Student: The target is 4-hydroxybenzoyl-CoA reductase subunit gamma, from Enterobacteriaceae: MSIKTKPMTLTINNKPYGPIDVPEGLMMIDFLHEYVYLTGSRLGCGQGICHACVAIVDNPSGTSEEVRTCITGAHFFNGKKVRTVEGHAKVDEQGEVVELSPIQQSFLDHYSFQCGYCTPGFVNAATIFVEKLKREPIAREDLEGAISHALENHICRCTGYVRYYEAVRDVVLKTPGLLKEAVK

The starting design is a 72-residue minibinder: NKKKYRKLAKKAEKEFIYYFKRTKSAKEKDRIMFYYTRLIYSLVEYLDEDDEDAKEVMKKLMLIFLTGEPVQ

Here is the predicted structure of the unmutated complex.
Amino acid sequence: MSIKTKPMTLTINNKPYGPIDVPEGLMMIDFLHEYVYLTGSRLGCGQGICHACVAIVDNPSGTSEEVRTCITGAHFFNGKKVRTVEGHAKVDEQGEVVELSPIQQSFLDHYSFQCGYCTPGFVNAATIFVEKLKREPIAREDLEGAISHALENHICRCTGYVRYYEAVRDVVLKTPGLLKEAVK
Amino acid sequence: NKKKYRKLAKKAEKEFIYYFKRTKSAKEKDRIMFYYTRLIYSLVEYLDEDDEDAKEVMKKLMLIFLTGEPVQ
Repeated sequence: MSIKTKPMTLTINNKPYGPIDVPEGLMMIDFLHEYVYLTGSRLGCGQGICHACVAIVDNPSGTSEEVRTCITGAHFFNGKKVRTVEGHAKVDEQGEVVELSPIQQSFLDHYSFQCGYCTPGFVNAATIFVEKLKREPIAREDLEGAISHALENHICRCTGYVRYYEAVRDVVLKTPGLLKEAVK
Repeated sequence: NKKKYRKLAKKAEKEFIYYFKRTKSAKEKDRIMFYYTRLIYSLVEYLDEDDEDAKEVMKKLMLIFLTGEPVQ
């Protein structure tokens, strides 16, 4: 018995993929793992609760959304621009990491996680949070609540949440232009 | 005995990298990561928090999760 497939084409981490014949019912996490061999996205709960599996969808408007790849079909991503955890670090021609993104570097410096299952999701959430601040800076007194809101749906069972929070705050405080200038 | 655990943690890291690079299956990579994460943490627990070898082993493990092993 053959499985019905449809072709799909998308951009992942600034590289074109497709057309690829993909089963109509395939979840995006399985597409990433088995069709394009991007294995960094983690299947956590598989039920859309923990957010470990999220990828970034970049809209033509310049905004970005998290999408849970474990409960969203691959064909939803047809024609879309996607980023996964593999797309944030600068790499050389051999695929070796040359430079981590500011978020990745801060998570490393703060030892923000232990088991690492949740980490790809936190990287993506923190990345688009910082990018949002670049577009729409916030008042300094709003920062702590904003970080909590950006990360609150992500579950870390290894008690890494506080260190993720601290790492994100550190990036924001060290990066010019993410907070509104103080009122005179 | 801390010297012994340093050697075991470094060996576990090398084994992790060896097997991880040799498999293409996402499910098998996940099993390899799950096994070696637990093994490495159990070995590092016998070392001081500021042990430089333990830190280096942990950083290499963390880089896999942080970057997802980028490909060209």

How does it sit?

Tutor: Its second helix lies against target H33, T39, R42, Q114 and Y117. Its third helix meets a largely hydrophobic patch around target F107, L108 and F113, and its tail runs past target E86 and V97. All structures and outcomes here are computed predictions, not measurements.

Student: What happens in the first round, with binder M to R at position 33 and G to N at position 68?

Tutor: M33 rests on target R42, while G68 grazes target G40, V85 and E86. Predicted binding is about unchanged, so the starting design remains our baseline, the best so far. N68 hydrogen-bonds to target T39 and E86, but R33 puts a positive charge beside target R42. A gain and a penalty may cancel.

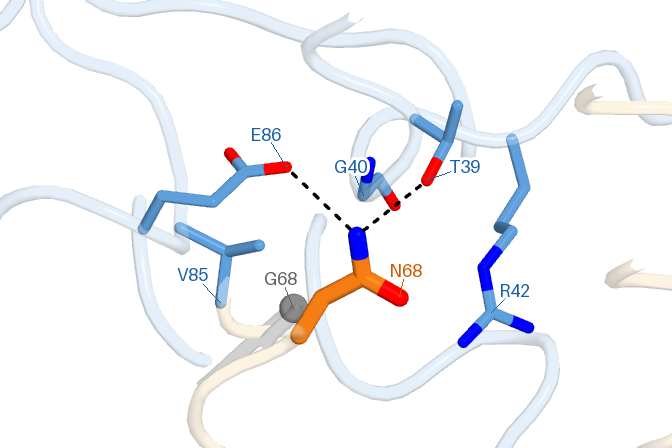
G to N at position 68 near target T39 and E86, with the old side chain gray, the new orange and target residues blue. Here and below, any dashes link polar atoms that lie close in one sampled model; the text goes by what most predictions agree on, which may be fewer bonds.

Student: What about K to R at position 59 and M to R at position 62?

Tutor: Both third-helix residues touch target L108, and M62 also meets target Y111 and F113. The pair is predicted to weaken binding. No reliable pose emerges, though a charge at position 62 plausibly suits that hydrophobic surface poorly.

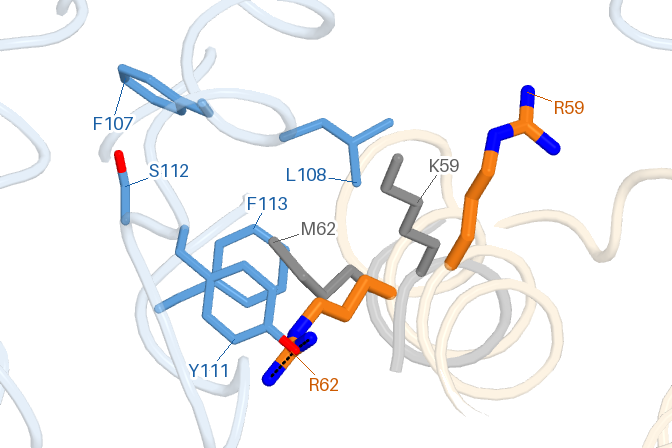
K to R at position 59 and M to R at position 62, with target L108, Y111 and F113.

Student: And F to G at position 65 with L to H at position 66?

Tutor: Further along that helix, F65 covers target F113, C115 and G116. L66 nestles among target F107, L108, F113 and T119, its backbone hydrogen-bonded to target Q104. This is a far poorer predicted binder. Its placement is uncertain, but losing two hydrophobic side chains is a likely cause.

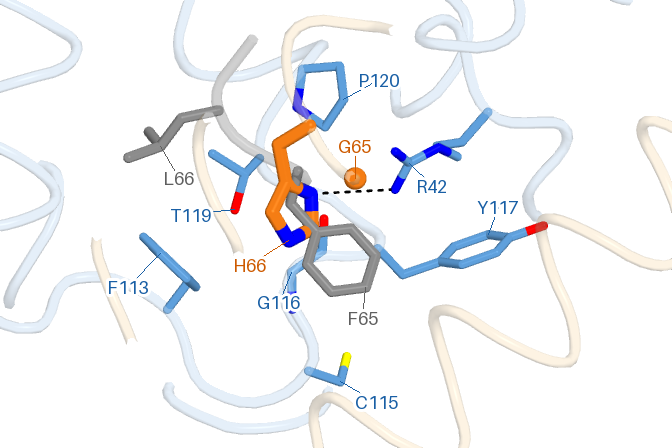
F to G at position 65 and L to H at position 66, with target F113, C115 and T119.

Student: Suppose G to N at position 68 comes with E to L at position 69.

Tutor: Both old tail residues only brush the target, E69 at target E86. These substitutions are predicted to strengthen binding greatly, and both enter the baseline. N68 again hydrogen-bonds to target T39 and E86, L69 lies against target E86 and V97, and binder P70 gains a backbone hydrogen bond with target V97. Replacing an acid beside another acid with a hydrophobic residue probably helps, though neither substitution is tested alone. Binder D30 loses its salt bridge to target R42.

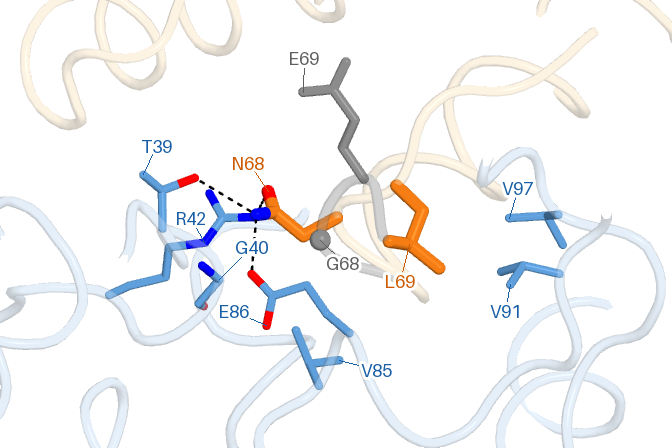
G to N at position 68 and E to L at position 69, with target T39, E86 and V97.

Student: How do L to F at position 63 and L to H at position 66 fare?

Tutor: L63, in the third helix, touches target L100, and L66 occupies the hydrophobic patch. Predicted binding weakens sharply, with no dependable pose. Histidine at position 66 is shared with the third round, which casts suspicion on it without clearing the phenylalanine.

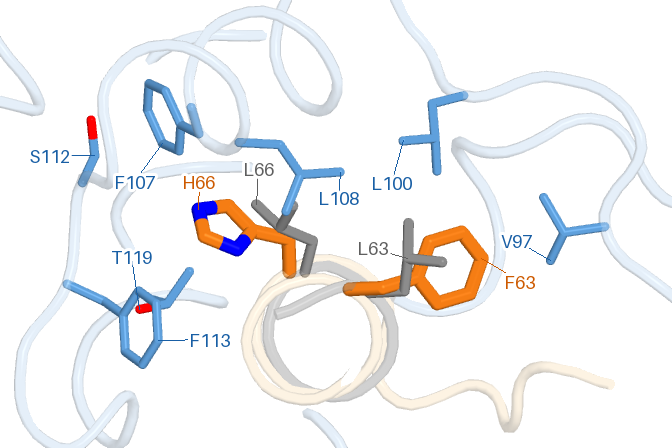
L to F at position 63 and L to H at position 66, with target L100, L108 and F113.

Student: What of D to Y at position 30 and L to W at position 66?

Tutor: D30, in the second helix, hydrogen-bonds to target Y117, while L66 sits against target F107 and its neighbours. The result is a much poorer predicted binder. The pose shifts, with Y30 on target H33 and T39 and W66 reaching target V85. The larger rings may not fit the original arrangement.

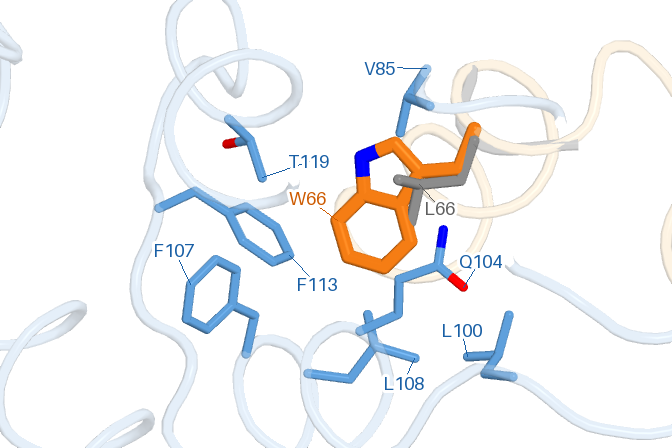
L to W at position 66 near target V85, Q104 and F113, with the old binder laid onto the new pose.

Student: And F to Q at position 65 with L to N at position 66?

Tutor: Both old residues make hydrophobic contacts around target F113. Predicted binding holds about level, and the baseline stays. Q65 hydrogen-bonds to the target backbone at Q114 and C115, and N66 does so at Q104. Both still touch target F113. These amides apparently repay lost hydrophobic contact with hydrogen bonds.

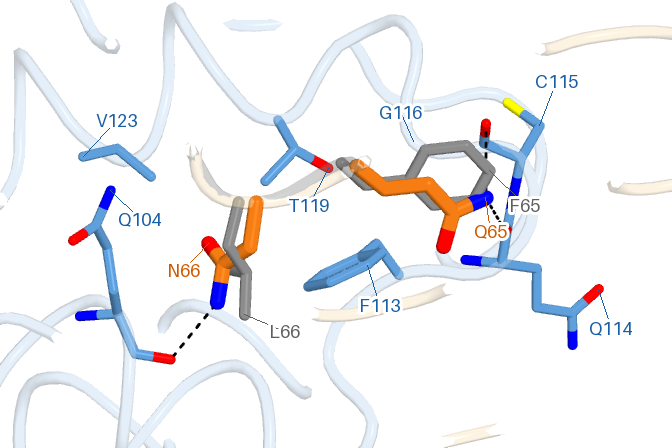
F to Q at position 65 and L to N at position 66, with target Q104, Q114 and C115.

Student: The next round has N to G at position 68 and L to Y at position 69.

Tutor: N68 bridges target T39 and E86, and L69 leans on target E86 and V97. The substitutions are predicted to weaken binding greatly. Glycine loses the bridge, tyrosine keeps only target E86, and binder P70 loses its backbone bond. The tail probably loses its anchoring.

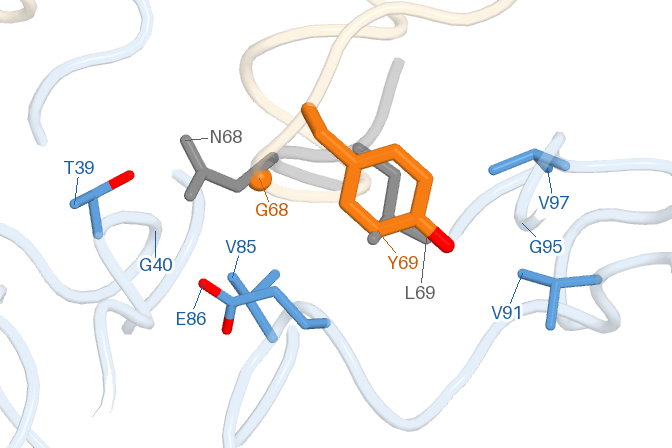
N to G at position 68 and L to Y at position 69, with target T39, E86 and V97.

Student: What follows from D to W at position 30 and L to H at position 69?

Tutor: D30 bonds to target Y117, and L69 contacts target E86 and V97. This makes a poorer predicted binder. W30 rests on target Y117 without the hydrogen bond, while H69 keeps leucine's partners, adds target V91 and bonds to the backbone of target E86. The contacts do not clearly explain the decline.

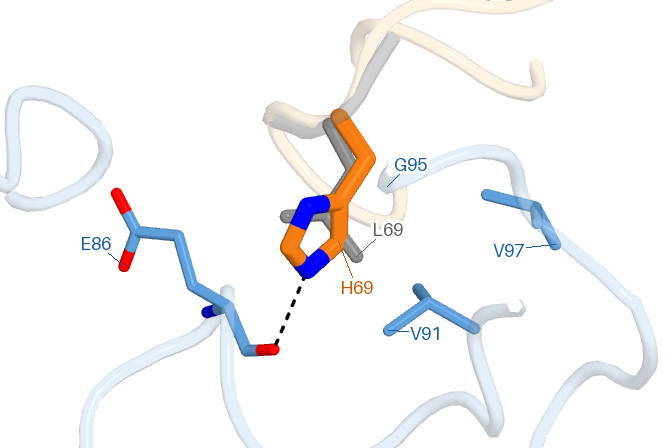
L to H at position 69, with target E86, V91 and V97.

Student: How about L to W at position 66 and T to Y at position 67?

Tutor: L66 lies in the patch beside target Q104, and T67 ends the helix against target V97. Predicted binding is far weaker. W66 now reaches target Y111 and G116, while Y67 meets target V85, Q104 and V123. Binder K21, K24 and D30 lose contacts, suggesting that the added bulk disturbs distant parts of the interface.

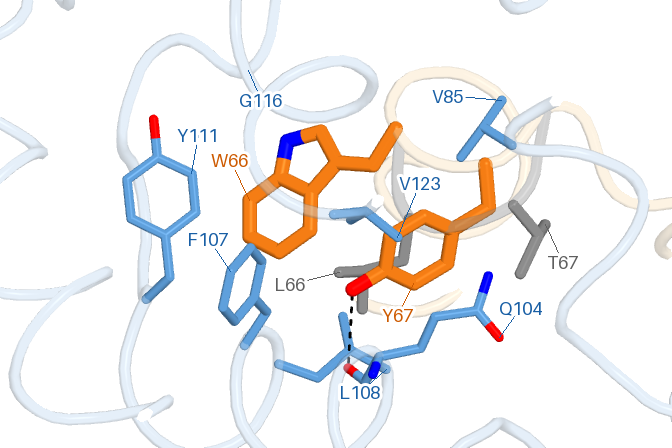
L to W at position 66 and T to Y at position 67, with target V85, Q104 and Y111.

Student: And N to G at position 68 with V to P at position 71?

Tutor: N68 bonds to target T39 and E86, and V71, in the tail, touches target V97. The pair is predicted to weaken binding. G68 makes only glancing contact and P71 nothing lasting. Binder P70 again loses its backbone bond, consistent with asparagine helping to position the tail.

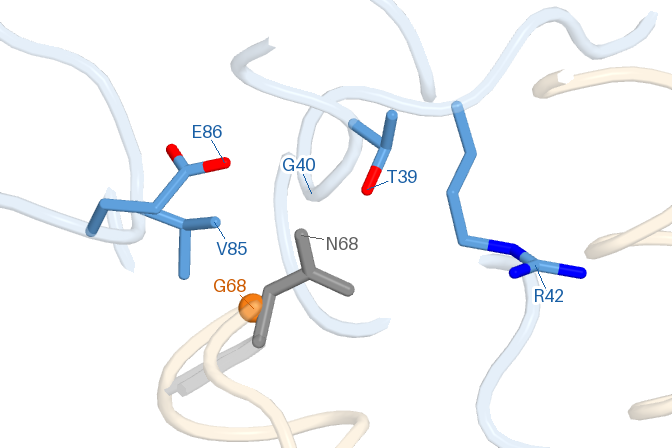
N to G at position 68, with target T39, G40 and E86.

Student: What about L to I at position 63 and F to I at position 65?

Tutor: L63 touches target L100, and F65 covers target F113, C115 and G116. This is a better predicted binder, and both substitutions join the baseline. I63 spans target V97 and L100, while I65 meets target F113 and G116 and takes over target T119 from binder L66. Binder D30 regains its salt bridge. Compact, branched side chains may fit more snugly, though the credit cannot be divided.

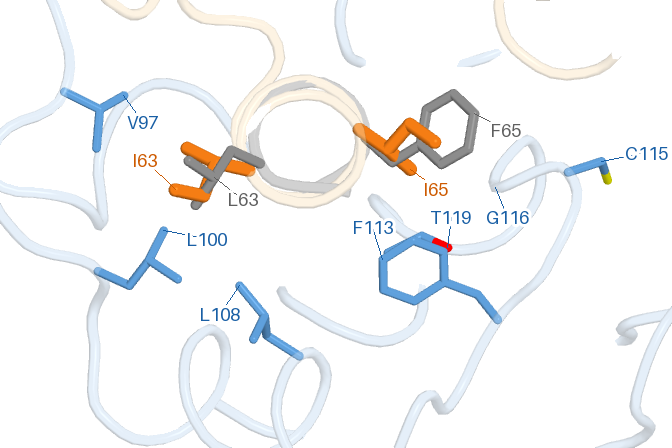
L to I at position 63 and F to I at position 65, with target V97, L100, F113 and T119.

Student: What comes of L to G at position 66 and L to Q at position 69?

Tutor: L66 contacts target Q104, F107, L108 and F113, and L69 contacts target E86 and V97. Predicted binding weakens steeply. Q69 keeps both partners and adds a hydrogen bond, but G66 hardly reaches the target. The vacated patch and glycine's tendency to loosen helices are likely causes.

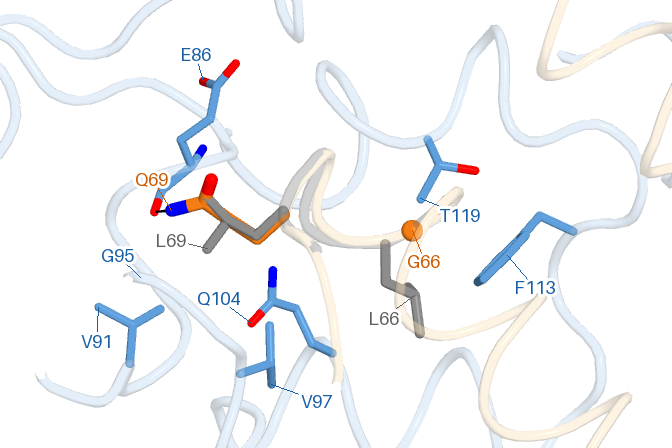
L to G at position 66 and L to Q at position 69, with target E86, V97, Q104 and F113.

Student: And M to V at position 62 with I to K at position 63?

Tutor: M62 stretches across target L108, Y111 and F113, and I63 across target V97 and L100. A poorer predicted binder results. V62 no longer reaches target Y111, and K63 loses target V97. Reduced hydrophobic coverage probably accounts for it.

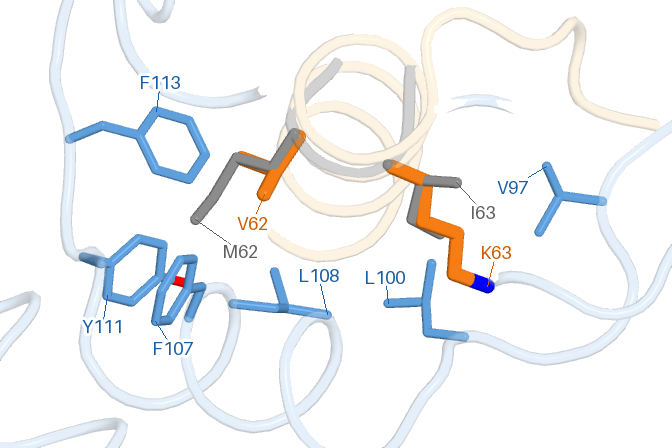
M to V at position 62 and I to K at position 63, with target V97, L100 and Y111.

Student: How do D to I at position 30 and N to Y at position 68 compare?

Tutor: D30 pairs with target R42 and bonds to target Y117, while N68 bonds to target T39 and E86. Together the substitutions are predicted to weaken binding. I30 touches target R42 and Y68 spreads over the nearby target surface, but those polar bonds vanish. Broader contact seems not to replace them.

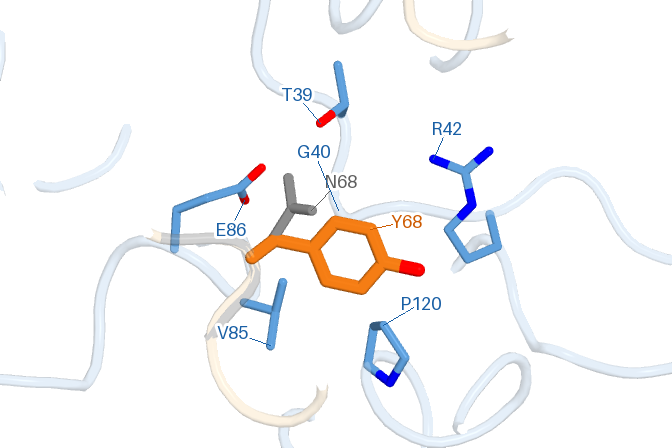
N to Y at position 68, with target T39, R42, E86 and P120.

Student: What about K to D at position 21 and K to I at position 59?

Tutor: K21, in the first helix, forms a salt bridge with target E96, while K59 only skims target L108. This is a poorer predicted binder. D21 has no stable contact and I59 remains marginal, so turning an attractive charge pair into a repulsive one is the likelier cause.

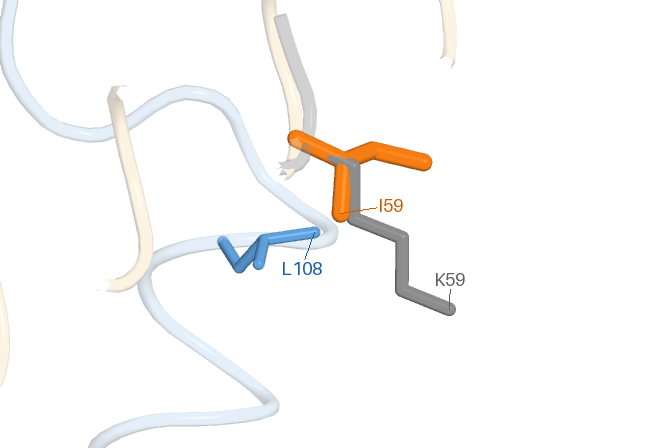
K to I at position 59, with target L108.

Student: Which design is best overall?

Tutor: The baseline from round twelve, a far better predicted binder than the start. It carries L to I at position 63, F to I at position 65, G to N at position 68 and E to L at position 69: NKKKYRKLAKKAEKEFIYYFKRTKSAKEKDRIMFYYTRLIYSLVEYLDEDDEDAKEVMKKLMIIILTNLPVQ

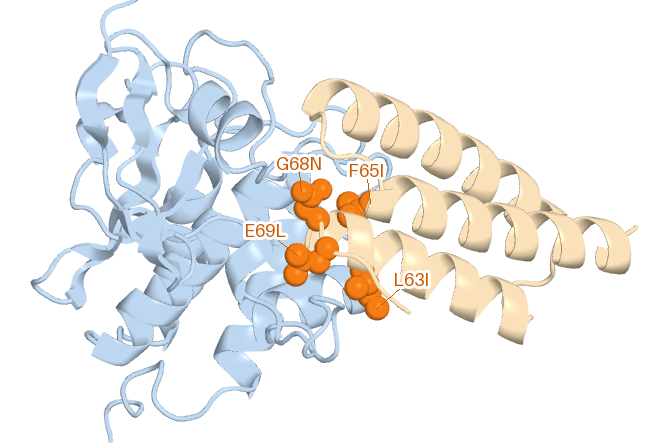
The final complex, with the target pale blue, the binder pale orange and side chains that differ from the start as orange spheres.

Student: So what does this target want from a binder?

Tutor: The predictions favor medium-sized hydrophobic side chains on the third helix: binder M62, I63, I65 and L66, covering the target from V97 and L100 to L108 and F113. Amides that bond to the target backbone are tolerated together at positions 65 and 66. In the tail, they favor binder N68 bridging target T39 and E86, with binder L69 against target V97. They also favor keeping binder K21 and D30 opposite target E96 and R42.

Because substitutions come in pairs, individual preferences are inferences. Still, the predictions argue against glycine, histidine or tryptophan at position 66, positive charges at 62 or 63, an acid at 21, and giving up the polar bonds at 30 and 68.